# Exploring a minibinder against ribosomal protein bS6

The target is bacterial small ribosomal subunit protein bS6.

Target sequence: MNTYELTLLFPDGKDAKEKTRVVKMIEDFVKKHKGSLLKTESWGTKNLAYPIKKQVTAEYEHFVLSLESTDQPELERFLSLDEYLLRYLVVRV

Starting binder: SMSDDEIAEHMIKRAARAVREGDREKARFALEIAVPLLGDPNDPDPKAQEIRRQIEELQRKLQ

Every structure and binding effect here is computed rather than measured.

## Design 1

The starting binder is the first template, the design to beat. Its Asp4 forms a salt bridge with target Lys46, and its Pro36 rests on target Asn47, Leu48 and Ala49. What follows from changing Asp4 to Trp and Pro36 to Thr?

Result: Predicted binding is much weaker, and the template stays. No reliable bound structure emerges, so losing either the charge pair or the proline's fit is only a possible cause.

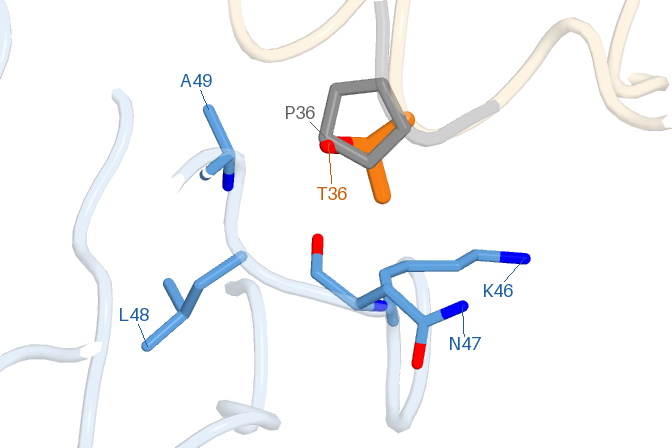
Pro36 to Thr, overlaid on the template's pose, with the old side chain gray, the new one orange and target Lys46, Asn47, Leu48 and Ala49 blue. The close-ups each come from a single predicted structure, whose polar contacts are dashed; the description keeps to bonds found in a majority of the models.

## Design 2

Binder Ile7 touches target Trp43, while binder Arg17 touches target Val93 and hydrogen-bonds to the Arg92 backbone. How do Ile7 to Leu and Arg17 to Tyr fare?

Result: Computed binding goes down sharply, so both are dropped. Leu7 and Tyr17 keep the packing, but the backbone hydrogen bond disappears. That loss may outweigh the relief of repulsion from target Arg92, though leucine's shape could also matter.

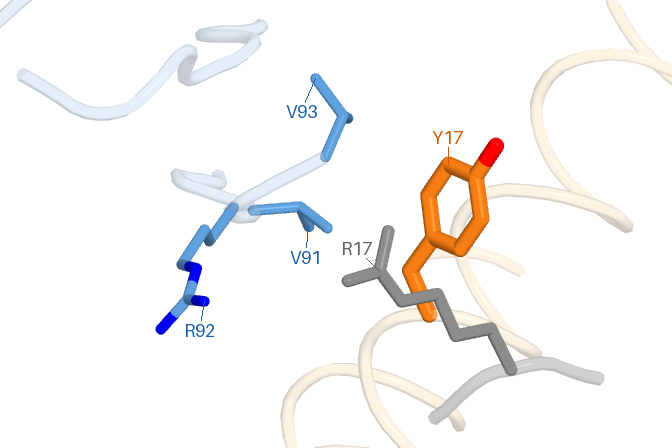
Arg17 to Tyr beside target Val91, Arg92 and Val93.

## Design 3

Ile7, in the binder's first helix, meets target Trp43; Ile33, in its second, meets target Thr7 and Tyr60. What about Ile7 to Tyr with Ile33 to Leu?

Result: The pair is predicted to be very damaging and is discarded. The binder's placement becomes uncertain, perhaps because the larger ring or the altered branching fits poorly.

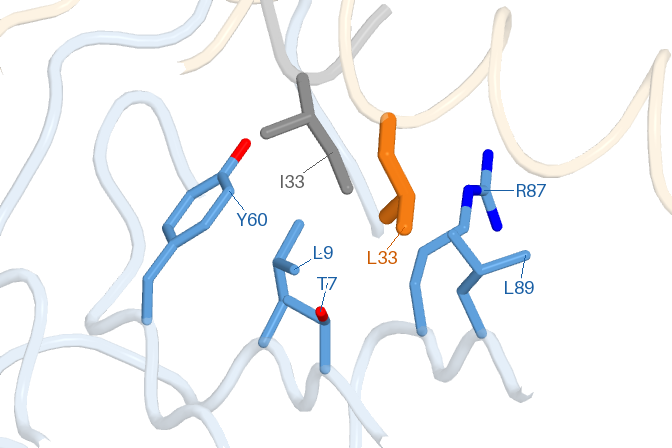
Ile33 to Leu near target Thr7, Leu9 and Tyr60.

## Design 4

Binder Met2 makes a backbone hydrogen bond to target Glu41. Binder Lys26 lies against target Leu89 and bonds to the Val90 backbone. What do Met2 to His and Lys26 to Trp do?

Result: Predicted affinity is far lower, leaving the template in place. Tryptophan may be too bulky, but there is no dependable complex to explain the drop.

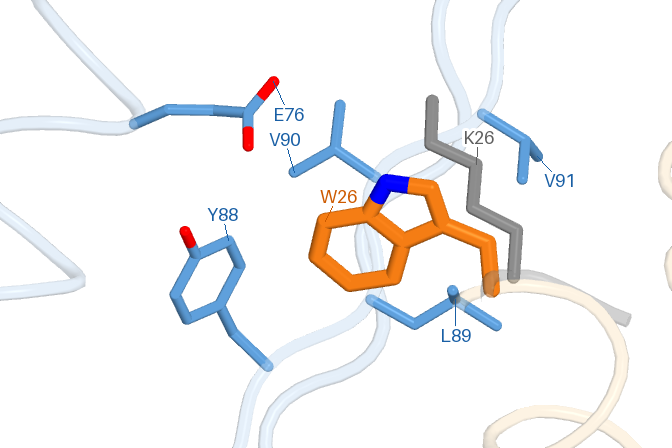
Lys26 to Trp near target Glu76, Leu89 and Val90.

## Design 5

Ala27, in the binder's second helix, has no lasting target contact. Does Ala27 to Glu matter?

Result: Predicted binding is greatly reduced, so alanine stays. Glu27 also lacks a stable partner, and contacts do not explain the result. A larger, charged side chain might disturb the binder's own fold.

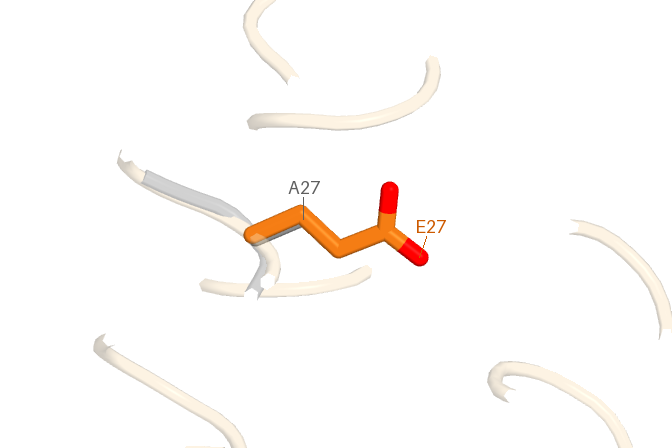
Ala27 to Glu, with no target residue close enough to draw.

## Design 6

Neither Ala8 nor Lys13, in the binder's first helix, consistently touches the target. What happens with Ala8 to Gln and Lys13 to Pro?

Result: Predicted binding is stronger, and this becomes the template. Neither new residue settles on the target, but the binder shifts. Its Ser1 and Met2 now lie against target Trp43, with Met2 also bonding backbone to backbone. Its hydrogen bonds to target Glu41 and Glu5 go, and its Met11 leaves Trp43. Proline often bends helices and might cause the shift, but neither change is tested alone.

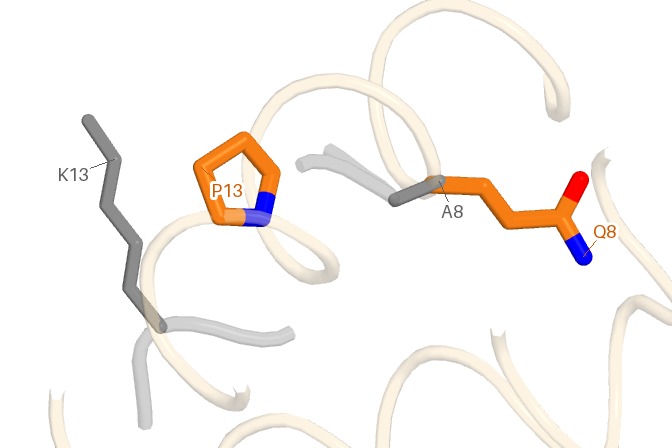
Ala8 to Gln and Lys13 to Pro, with no target residue within drawing range.

## Design 7

Binder Asp4 still pairs with target Lys46, and binder Phe29 now covers target Glu5, Leu89, Val90 and Val91. How do Asp4 to Tyr and Phe29 to Ile compare?

Result: Computed binding goes down, and neither is kept. The binder moves, leaving Tyr4 without a partner and Ile29 against target Arg87. Losing the salt bridge and several contacts with target Trp43 plausibly contributes.

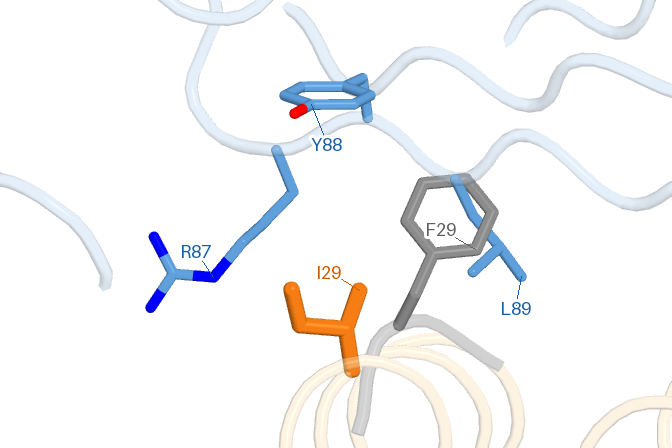
Phe29 to Ile near target Arg87, Tyr88 and Leu89, with the template overlaid on the new pose.

## Design 8

Binder His10 has lacked a regular target partner since design 6. What does His10 to Phe do?

Result: This single change is predicted to be advantageous and enters the template. Phe10 nestles against target Glu5, Trp43 and His62. Binder Ile7 and Met11 gain contacts, while Lys26 and Phe29 lose some. A nonpolar ring probably suits this largely aromatic patch better than polar histidine.

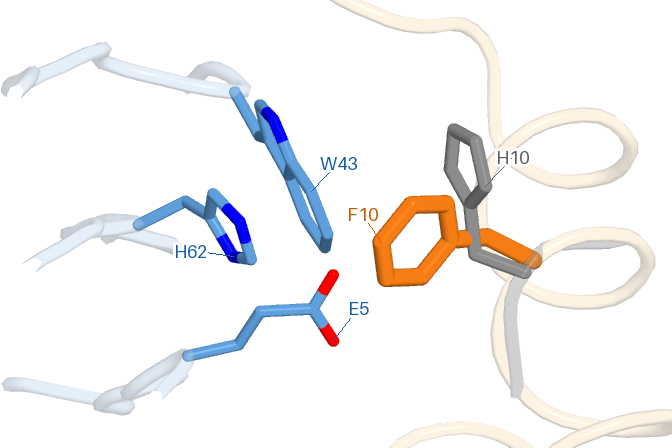
His10 to Phe beside target Glu5, Trp43 and His62, with the previous template overlaid on the new pose.

## Design 9

Binder Arg14 forms a salt bridge with target Glu5, and binder Arg17 bonds to the target's Arg92 backbone. What comes of Arg14 to Val and Arg17 to Gly?

Result: Predicted affinity is much lower, so both arginines stay. Val14 touches target Val91, but both polar links vanish, along with contacts from binder Lys26. Long polar side chains seem useful here, and glycine may also loosen the helix.

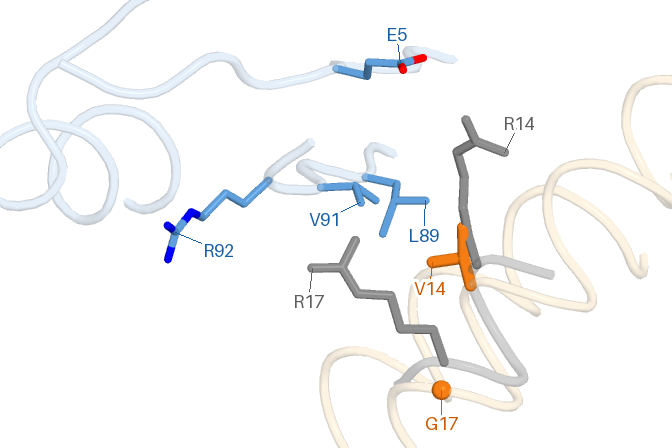
Arg14 to Val and Arg17 to Gly near target Glu5, Val91 and Arg92.

## Design 10

Binder Met11 spans target Thr7, Trp43 and Leu89; binder Leu37 meets target Lys46 and Tyr60. How does the design respond to Met11 to Val and Leu37 to Phe?

Result: Predicted binding is far weaker, and the template stands. With no trustworthy pose, the explanation is tentative: valine may be too short, or phenylalanine too large.

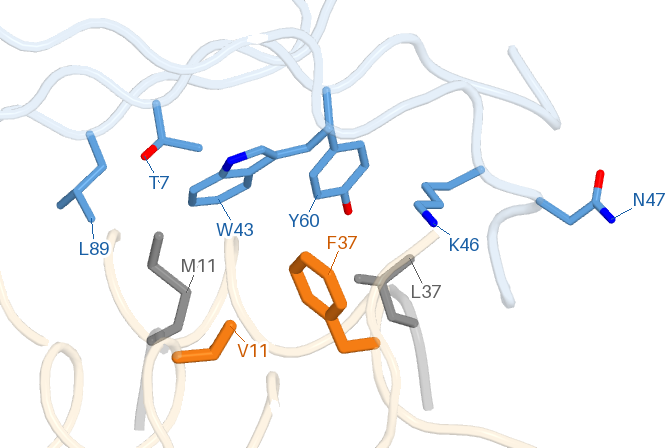
Met11 to Val and Leu37 to Phe, overlaid on the template's pose near target Thr7, Trp43, Lys46 and Tyr60.

## Design 11

Binder Asp5 has no persistent target contact, and binder Phe29 now leans on target Tyr88. What is the effect of Asp5 to Leu and Phe29 to Gln?

Result: Predicted binding is improved, and both carry forward. Gln29 hydrogen-bonds to target Tyr88, while Leu5 finds no regular partner. The new bond may help, although an indirect contribution from leucine remains possible.

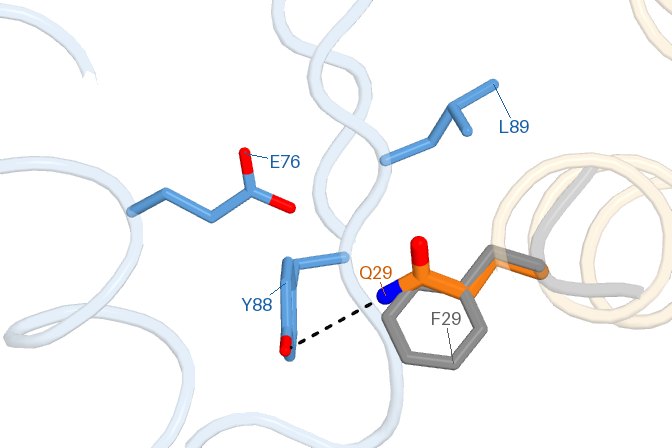
Phe29 to Gln near target Glu76, Tyr88 and Leu89.

## Design 12

Binder Ile7 contacts target Trp43 and Tyr60, and binder Glu32 lies along target Arg87 in a salt bridge. What about Ile7 to Met with Glu32 to Lys?

Result: Computed binding goes down steeply, and the pair is rejected. Met7 keeps both aromatic partners. Lys32 still touches target Arg87, but like charges replace the salt bridge, making the reversal the likelier cause.

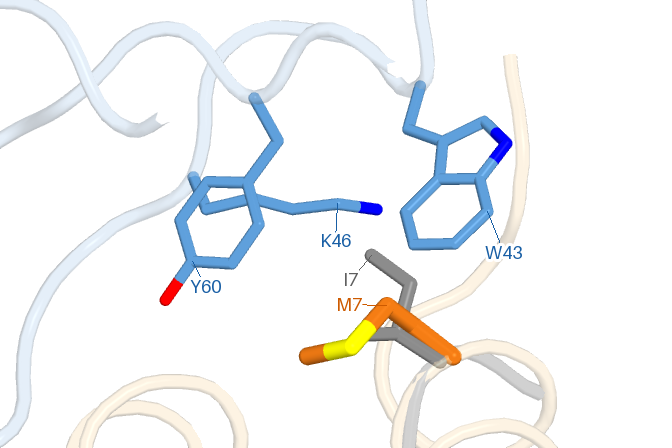
Ile7 to Met beside target Trp43, Lys46 and Tyr60.

## Design 13

Binder Arg14 and Glu32 pair with target Glu5 and Arg87, respectively. How do Arg14 to Lys and Glu32 to Asp perform?

Result: Predicted binding is essentially unchanged, as is the template. Lys14 keeps the salt bridge and touches target Val91. Asp32 holds target Arg87 through packing and a backbone hydrogen bond, without the bridge. Preserving the charges may be enough.

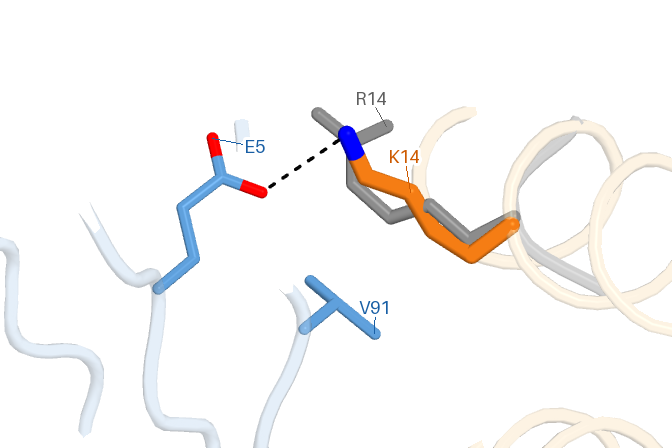
Arg14 to Lys beside target Glu5 and Val91.

## Design 14

Ser1, at the binder's tip, touches target Trp43. What does Ser1 to Thr bring?

Result: Predicted affinity is about the same, so serine stays. Thr1 keeps that contact and reaches target Gly44, but an extra methyl on a terminal loop probably adds little.

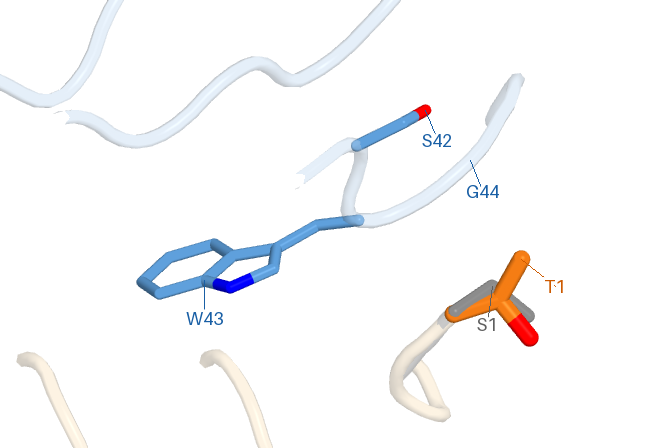
Ser1 to Thr near target Ser42, Trp43 and Gly44.

## Design 15

Binder Leu5 lacks a stable target partner, while binder Val35 rests on target Tyr50. What follows from Leu5 to Gln and Val35 to Ala?

Result: The pair is predicted to be tolerated, without displacing the template. Gln5 remains unengaged, and Ala35 only grazes target Ala49 and Tyr50. Neither original side chain appears essential, which favors Gln29 as the source of design 11's gain.

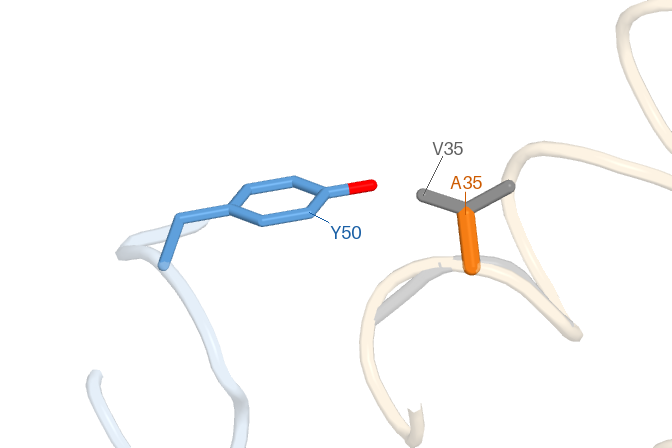
Val35 to Ala beside target Tyr50.

## Design 16

Binder Ile7 sits against target Trp43 and Tyr60. Binder Lys26 pairs with target Glu76, touches Leu89 and Val90, and bonds to the latter's backbone. How do Ile7 to Val and Lys26 to Ile fare?

Result: Computed binding holds roughly level, and the template is retained. Val7 keeps both partners, while Ile26 merely brushes target Leu89, Val90 and Val91. Binder Gln29 now bonds to the target's Tyr88 backbone. The lysine's links seem dispensable, unless these other differences compensate.

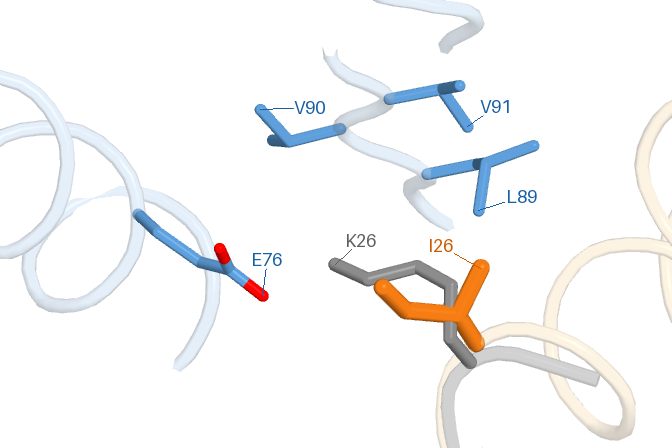
Lys26 to Ile near target Glu76, Leu89, Val90 and Val91.

## Design 17

Binder Met2 lies on target Trp43 and makes backbone hydrogen bonds with it and target Lys46. What does Met2 to Ser do?

Result: Predicted binding is reduced, so methionine stays. Ser2 scarcely reaches target Lys46. Binder Ser3 and Glu6 gain contacts, but Ser1 and Ile7 leave target Trp43, and binder Asp4 loses its salt bridge. Methionine's packing probably holds this end in position.

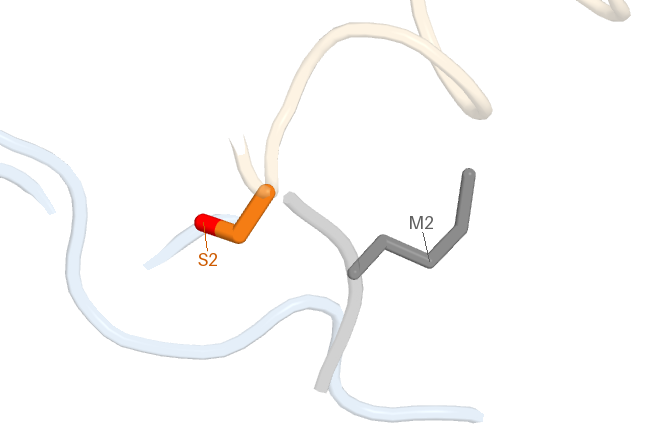
Met2 to Ser, with the template overlaid on the new pose and no target residue near enough to draw.

## What the target asks of a binder

Design 11 is the best overall, with much stronger predicted binding than the start. It carries Asp5 to Leu, Ala8 to Gln, His10 to Phe, Lys13 to Pro and Phe29 to Gln.

Final binder: SMSDLEIQEFMIPRAARAVREGDREKARQALEIAVPLLGDPNDPDPKAQEIRRQIEELQRKLQ

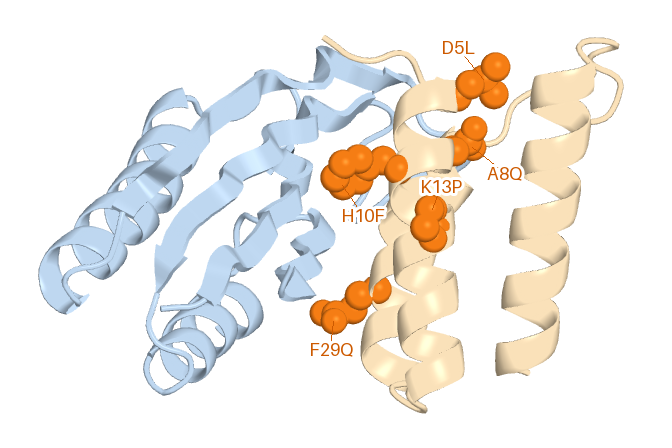
The final complex, with the target pale blue, the binder pale orange and the changed side chains as orange spheres.

The predictions favor nonpolar cover for target Trp43 and Tyr60, supplied by binder Met2, Ile7, Phe10, Met11, Ile33 and Leu37. Single changes support Met2 and Phe10 most directly. Around this core, they favor negative binder residues at 4 and 32 facing target Lys46 and Arg87, a positive one at 14 facing target Glu5, and hydrogen-bonding side chains at 17 and 29. These polar preferences rest on paired changes, as does the predicted benefit of binder Gln8 with Pro13.

Binder positions 1, 5 and 35 appear permissive. The predictions argue against serine at 2, glutamate at 27 and, less certainly, a positive charge at 32 or large rings at 4, 7, 26 and 37.